# Shaping a nanobody to a single-stranded DNA-binding protein

A tryptophan lies on a β-strand of our target, the single-stranded DNA-binding protein of *Elizabethkingia*, offering a broad ring for a nanobody to lean on. Every structure and outcome here is computed: binding is predicted from a modelled interface and has not been measured.

Target: MEKTNRIYLSGEIIADVDFSCESCAIAWVKLETIDSFVDEAGEEYSTVQDHNLVAVGNIAEIFKNFLLKGMKIQVWGKLAYHSYKEGDKDLRHVSIHVEKVKY

Starting nanobody: QVQLQESGGGLVQAGGSLRLSCVASGRNFAISAMVWFRQAPGKERKFVAAIWFGLPFYAESVKGRFTISRDNAKNTVHLQMNSLKPEDTAVYYCHSYREGSSDEYWGKGTQVTVSS

Here is the predicted structure of the unmutated complex.
């Protein structure tokens, strides 16, 4: 059985693109998605999700130079979980490592 | 508040190896991007390598020769530099940045000199 890790998201950038310096090849974007559904009684609901996007290299340069808060974009990438400790607590950071962006 | 201290620099012959270390004090090491920069005399500071969690990436000029790694238990990031060339001569700086924070931190640097 083949194991895969692929994600696609379409949403809106909700904060300024985050990066430490112009020469650093890493950048972050916070992306909002909205899922809508209808329950058995015909009533419409939506859920809003914030996603942490990270990019390196050429895609980080696209983030820095071309992406702005309020833009609607499409991203393809992989879901990543990172376990770490803070004092006695075991914590998890989740991010989407972007491999392709359309804007 | 984060303080960064580099070590491991020195004089080495071309083709040799050095291992740099950067020890961070303070909180949030595990979620910070840790970055190495270098600056040759009279030139701008240039990106060398970075690691965010377990994801490394490298400037093209060092790819295949340098390896970045981190040890979260010791709040330390390492740069293993192999096949050193005279053009690698520079002061190497450790840099720390946390996503979603305006705070960034720099070490004082460690000199690496590669002789022919």

Numbering is sequential along each chain, with no antibody scheme. That tryptophan is the target's Trp28, touched by all three of the nanobody's binding loops, CDR1 to CDR3. Mutations are always in the binder, and each trial is compared with the working design, the best so far.

## CDR1 and CDR3 around the tryptophan

Give me a call on Ile31Glu/Tyr97Ser/Glu99Gln/Ser102Thr: keep, cut, or indifferent? Cut; predicted binding worsens. In CDR3, Tyr97 hydrogen-bonds to the target's Asp18 and packs against Phe19, Ser20 and Trp28, whereas serine reaches only Ser20. In CDR1, Glu31 gives up packing on the target's Tyr84 and brings negative charge near Glu86. Either could be costly.

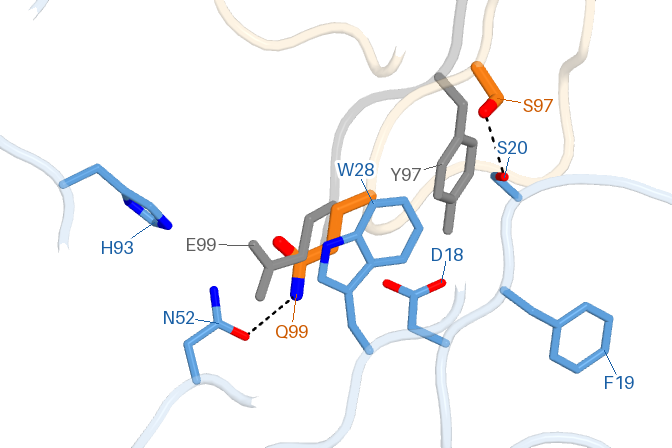
Tyr97Ser and Glu99Gln near the target's Asp18, Ser20 and Trp28, with old side chains gray, new ones orange and target residues blue. Dashes in these pictures mark polar contacts in a single prediction; the text follows the consensus of the predictions, so the two can differ.

What does Ala30Gly/Ala33Tyr do to the strength of the complex? It weakens it, by prediction. These CDR1 alanines rest on the target's Tyr84 and Trp28, respectively. The variant has no reliable pose, so crowding by the tyrosine is only a guess.

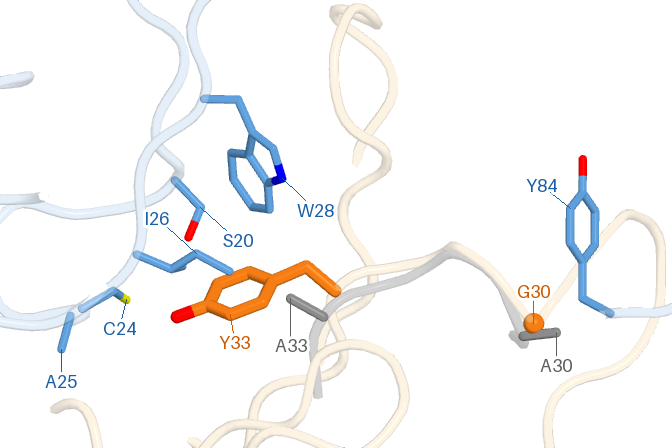
Ala33Tyr and Ala30Gly with the target's Ile26, Trp28 and Tyr84.

## CDR2 and the neighbouring loops

What does Val35His/Gly54Glu do to binding? It strengthens predicted binding, and both mutations enter the working design. Neither old residue had a steady contact. Now His35 grazes the target's Cys24 and Ile26, while Glu54 in CDR2 hydrogen-bonds to the target's His82. A carboxylate suits a histidine partner, though the credit cannot be divided.

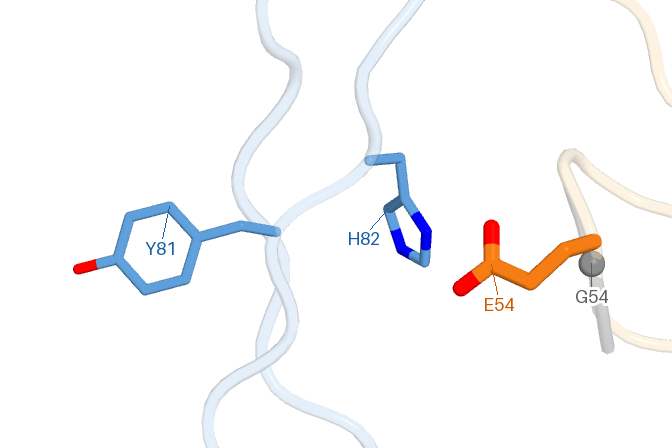
Gly54Glu beside the target's Tyr81 and His82.

Would you keep Ile31Glu/Phe53Tyr/Tyr97Gly/Glu99Tyr? Cut it; predicted binding worsens sharply. Phe53 normally sits against the target's His82, Tyr84 and His93, and glycine removes the whole Tyr97 side chain. With no trustworthy pose, we cannot locate the damage.

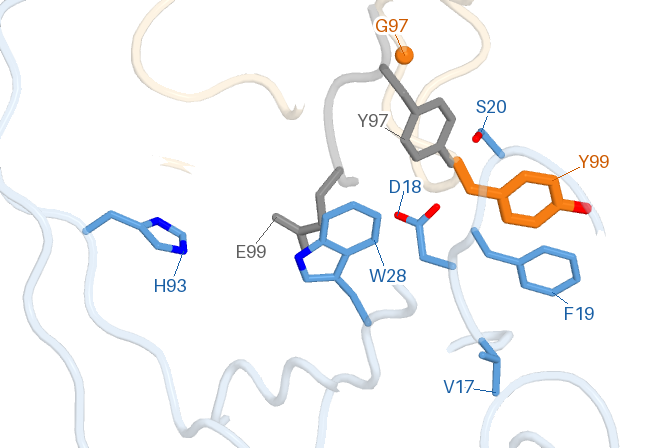
Glu99Tyr and Tyr97Gly laid onto the earlier pose, near the target's Asp18, Phe19 and Trp28.

How does the complex fare with Ala50Phe/Phe53Tyr/Leu55Tyr/Glu104Ile? It is predicted to be far weaker. Ala50 skims the target's Ile26, and Leu55 packs on the target's His82 and His97. Enlarging three CDR2 side chains may overfill the space, but no dependable placement emerges to show it.

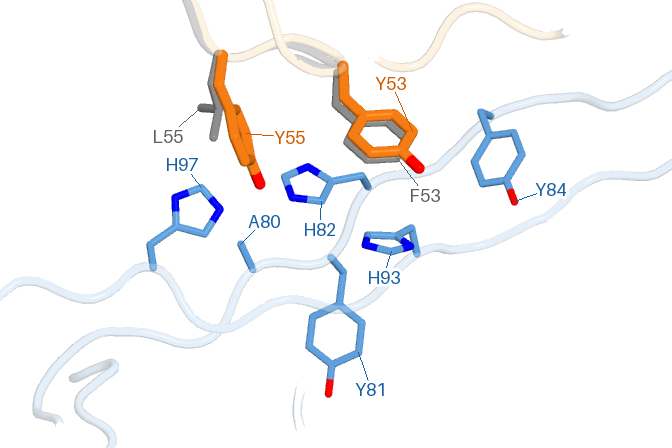
Phe53Tyr and Leu55Tyr laid onto the earlier pose, near the target's His82, Tyr84 and His97.

What does Ile31Thr/Glu104Asp do to binding? Predicted binding strengthens, and both are carried forward. Thr31 preserves the packing on the target's Tyr84. Glu104 only brushed the target's Ser20, but the shorter aspartate hydrogen-bonds to it. The binder's His95 now bonds to Ser20 too, and His35 to the target's Ala25 backbone, suggesting a better-seated polar network.

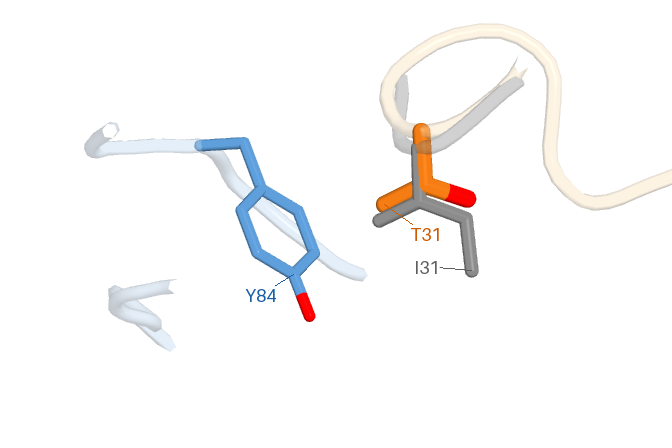
Ile31Thr against the target's Tyr84.

Your call on Trp52Tyr/Leu55Asp/Tyr97Ile/Glu99Gln? Cut; the predicted loss is large. The binder's Trp52 spans the target's Ile26, Trp28, Val54, His82, His93 and Ser95. Tyrosine adds hydrogen bonds, as do Asp55 and Gln99, but covers less of that surface. Ile97 loses the target's Asp18 and Phe19, and His95 releases Ser20. The new bonds apparently cannot repay these losses.

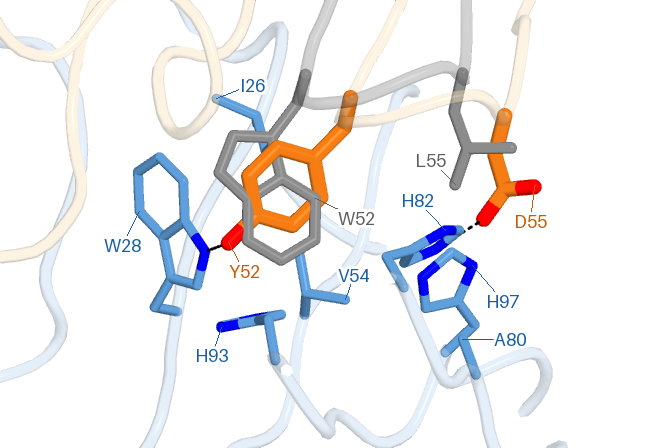
Trp52Tyr and Leu55Asp among the target's Ile26, Trp28, His82 and His93.

## The target's cysteine loop and adjoining strands

What does His35Leu/His95Asn do to the strength of the complex? It is predicted to weaken it greatly. Leucine cannot reproduce the His35 hydrogen bond to the target's Ala25 backbone, and it loses the packing on Cys24 and Ile26. Asn95 has no lasting contact with the target's Ser20. Both histidines may be helping to hold this loop.

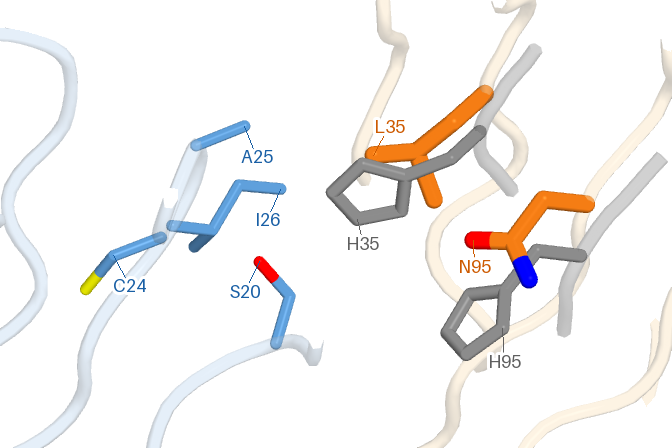
His35Leu and His95Asn near the target's Ser20, Cys24, Ala25 and Ile26.

What happens to binding with Trp52Phe/Phe53Ser? It falls steeply in the prediction. One ring shrinks and the other disappears, plausibly removing much of the cover over the target's Trp28, His82 and His93. That remains an inference, since the variant cannot be placed with confidence.

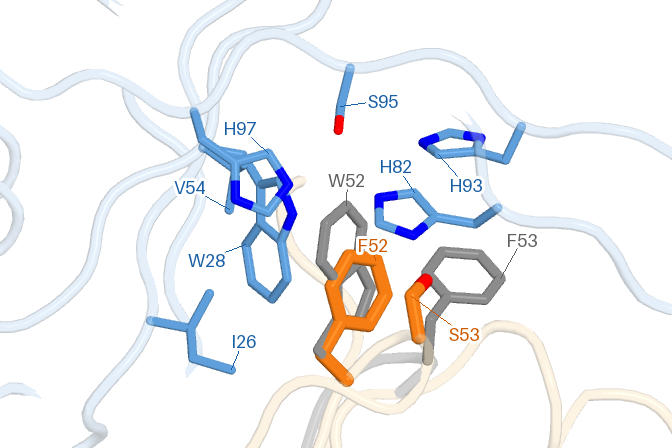
Trp52Phe and Phe53Ser laid onto the earlier pose, near the target's Trp28, His82 and His93.

Keep or cut Phe57Trp/Tyr97Ser/Glu99Ser/Asp104Gly? Cut; predicted binding worsens. Trp57 trades the target's Ile26 for Gly57. Ser97 hydrogen-bonds to the target's Ser20, but Gly104 and His95 no longer do, and the old tyrosine's contacts with Asp18, Phe19 and Trp28 vanish. Serine seems too small to stand in.

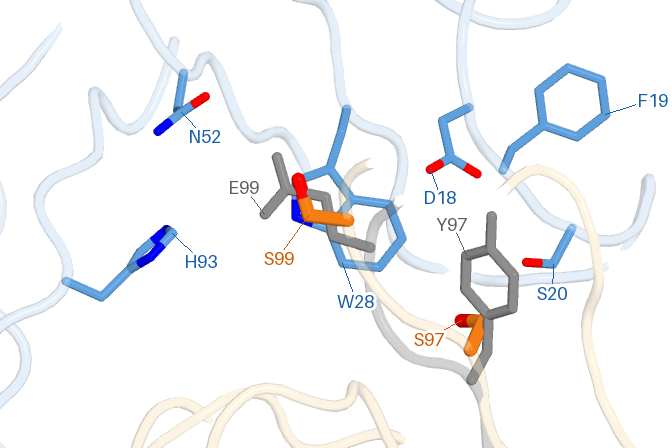
Tyr97Ser and Glu99Ser near the target's Asp18, Ser20 and Trp28.

How strong is the complex with His35Val/Tyr97Ser? Much weaker, as modelled. Valine still touches the target's Cys24 but loses Ile26 and the bond to Ala25, while Ser97 retains only Ser20. The binder's Glu99 gains a hydrogen bond to the target's His93, evidently too little compensation.

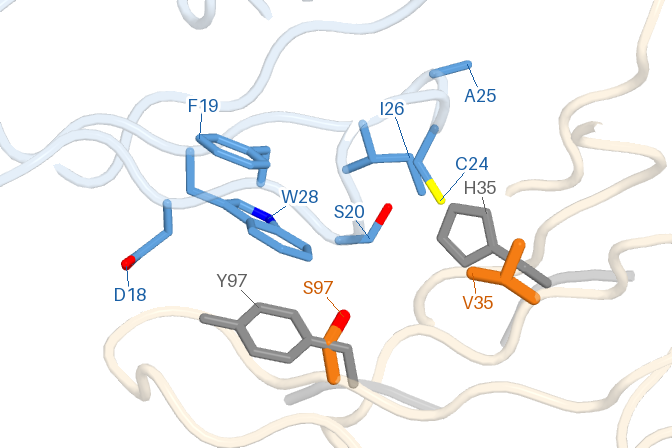
Tyr97Ser and His35Val with the target's Asp18, Cys24, Ala25 and Trp28.

What does His35Val/Glu54Ala/Tyr97Ser/Asp104Glu do to binding? It greatly weakens predicted binding. Besides repeating the previous pair, it removes the Glu54 bond to the target's His82 and the Asp104 bond to Ser20. The pair alone was already very costly, so we learn little about these additions.

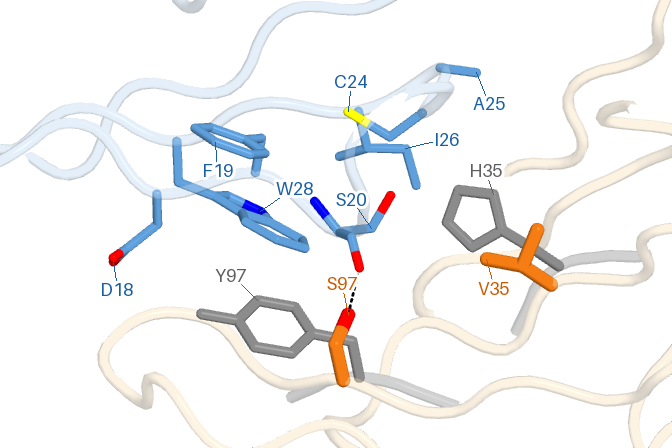
Tyr97Ser and His35Val with the target's Phe19, Ser20, Ile26 and Trp28.

Give me a call on Ala33Asp/Phe53Lys/Glu54Asp/Gly100Lys. Cut; predicted binding is far worse. Charges replace side chains that packed on the target's Trp28 and Tyr84, and lysine replaces a glycine whose backbone bonds to Asp18. Burying charge is expensive, though without a credible pose this explanation is tentative.

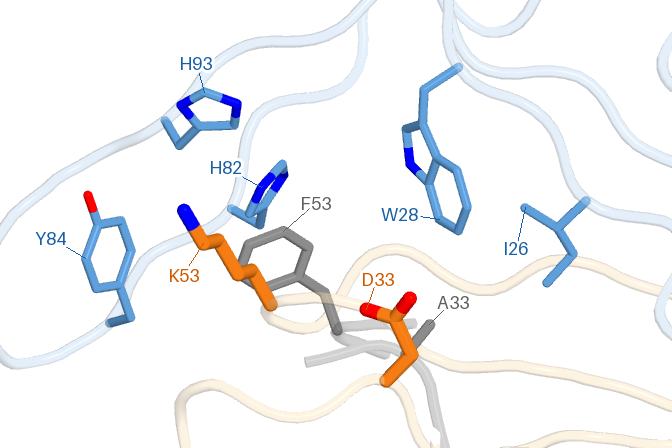
Phe53Lys and Ala33Asp with the target's Trp28, His82, Tyr84 and His93.

## The flank of CDR2, and across to CDR3

What does Thr31Ala/Phe57Leu do to the strength of the complex? The model expects it to weaken. Ala31 still meets the target's Tyr84, and Leu57 still meets Ile26 and Val56, so the mutated sites explain little. Elsewhere, the binder's Arg98 gains a salt bridge to the target's Glu86, but His35 loses its bond to Ala25 and Trp52 leaves His82, perhaps reflecting a shifted fit.

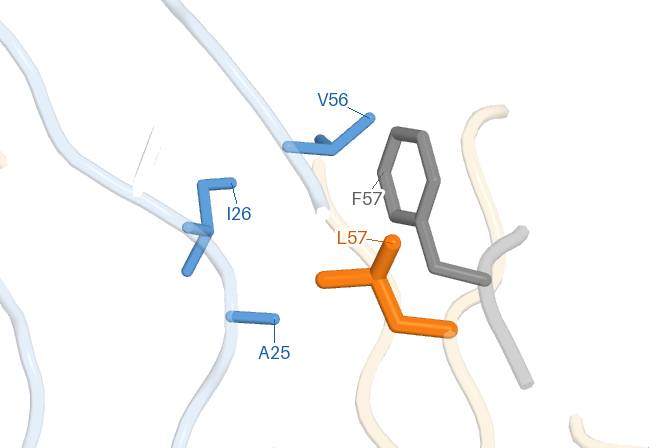
Phe57Leu beside the target's Ala25, Ile26 and Val56.

What does Pro56Thr/Phe57Tyr/Glu99Gln/Ser102Thr do to binding? It strengthens predicted binding, and all four join the working design. Tyr57 keeps the target's Val56 and exchanges Ile26 for Gly57. Gln99 stays on the target's Trp28 and adds a hydrogen bond to Asn52; a neutral amide may also sit more comfortably near acidic Asp18. Neither threonine makes steady contact. Glu99Gln appeared earlier in losing combinations, so its own contribution is unresolved.

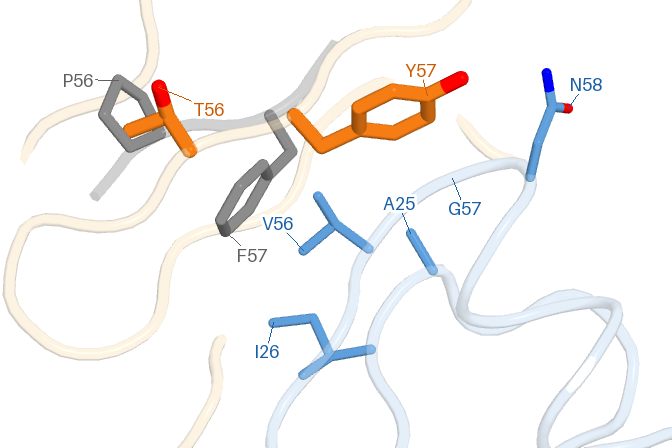
Phe57Tyr and Pro56Thr near the target's Ile26, Val56 and Gly57.

Keep, cut, or indifferent on His35Ile/Tyr57Asp? Cut; predicted binding drops heavily. Ile35 merely grazes the target's Ser23, giving up Cys24, Ile26 and the Ala25 bond. Asp57 loses the target's Gly57 and leaves a charge against nonpolar Val56, probably a poor match.

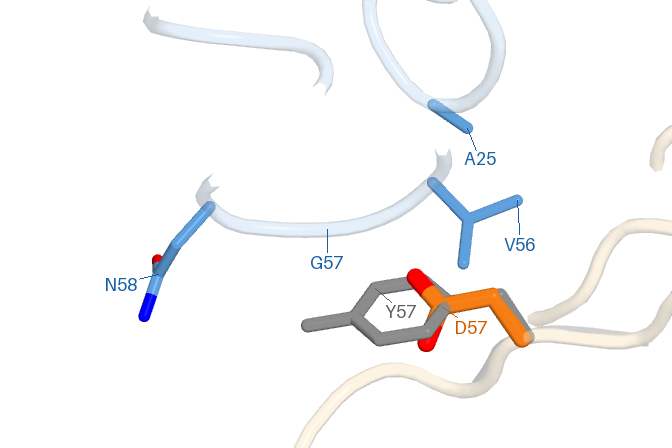
Tyr57Asp near the target's Val56, Gly57 and Asn58.

How does Ile51Pro/Leu55Phe affect the complex? It is predicted to weaken it severely, and no convincing pose is found. Ile51 lightly touches the target's Ile26, and proline could distort the binder's backbone here. Phenylalanine might also crowd the space Leu55 fills against the target's Val54, Val56 and His97.

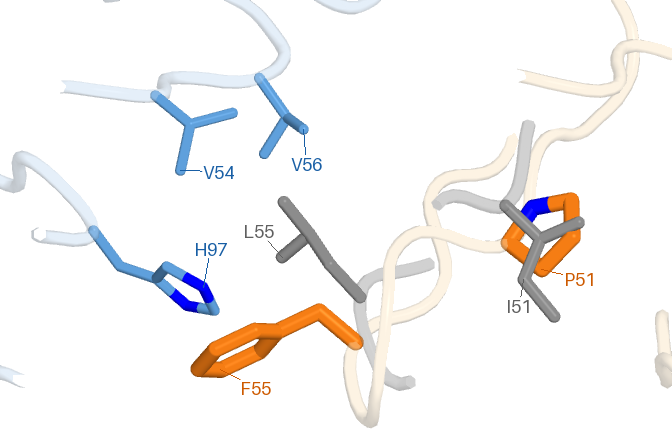
Leu55Phe and Ile51Pro laid onto the earlier pose, near the target's Val54, Val56 and His97.

What does Tyr97Phe/Asp104Lys do to binding? It weakens predicted binding. Phenylalanine keeps the packing on the target's Phe19, Ser20 and Trp28 but lacks the hydroxyl for Asp18. Lys104 bonds to the Ser20 backbone instead, and His35 loses its hold on the target's Cys24, Ala25 and Ile26. The hydroxyl may matter, but lysine could share the blame.

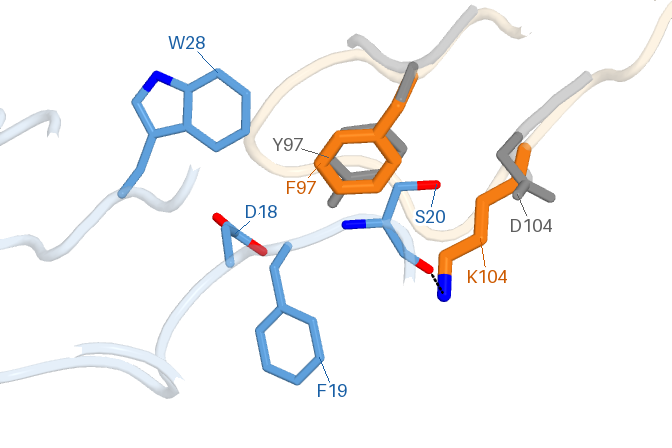
Tyr97Phe and Asp104Lys with the target's Asp18, Phe19, Ser20 and Trp28.

## What this target wants

The best design carries Ile31Thr/Val35His/Gly54Glu/Pro56Thr/Phe57Tyr/Glu99Gln/Ser102Thr/Glu104Asp. It is predicted to bind far better than the start, with a confidently modelled interface.

Final nanobody: QVQLQESGGGLVQAGGSLRLSCVASGRNFATSAMHWFRQAPGKERKFVAAIWFELTYYAESVKGRFTISRDNAKNTVHLQMNSLKPEDTAVYYCHSYRQGSTDDYWGKGTQVTVSS

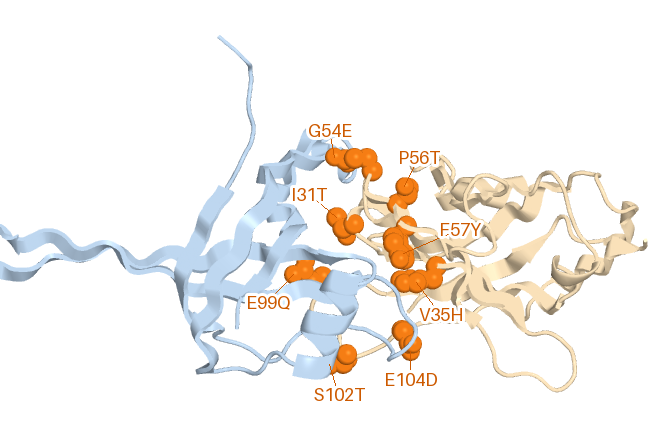
The final complex, with the target pale blue, the binder pale orange and side chains that differ from the start as orange spheres.

The predictions favor an aromatic core: binder Trp52 and Phe53 over the target's patch of Trp28, His82, Tyr84 and His93, and Tyr97 linking Trp28 to Asp18. Beside it, they favor a small side chain at binder position 33, leucine at 55 and tyrosine at 57.

Around that core, they favor well-placed hydrogen bonds from binder to target: His35 to the Ala25 backbone, Glu54 to His82, His95 and Asp104 to Ser20, Gln99 to Asn52, and the Gly100 backbone to Asp18.

They disfavor shrinking the core aromatics, replacing His35 with an aliphatic residue, adding bulk or proline around positions 50 to 55, and putting charge on packing surfaces or near like charges. Since these mutations were all tried in groups, each preference is an inference from the company it kept.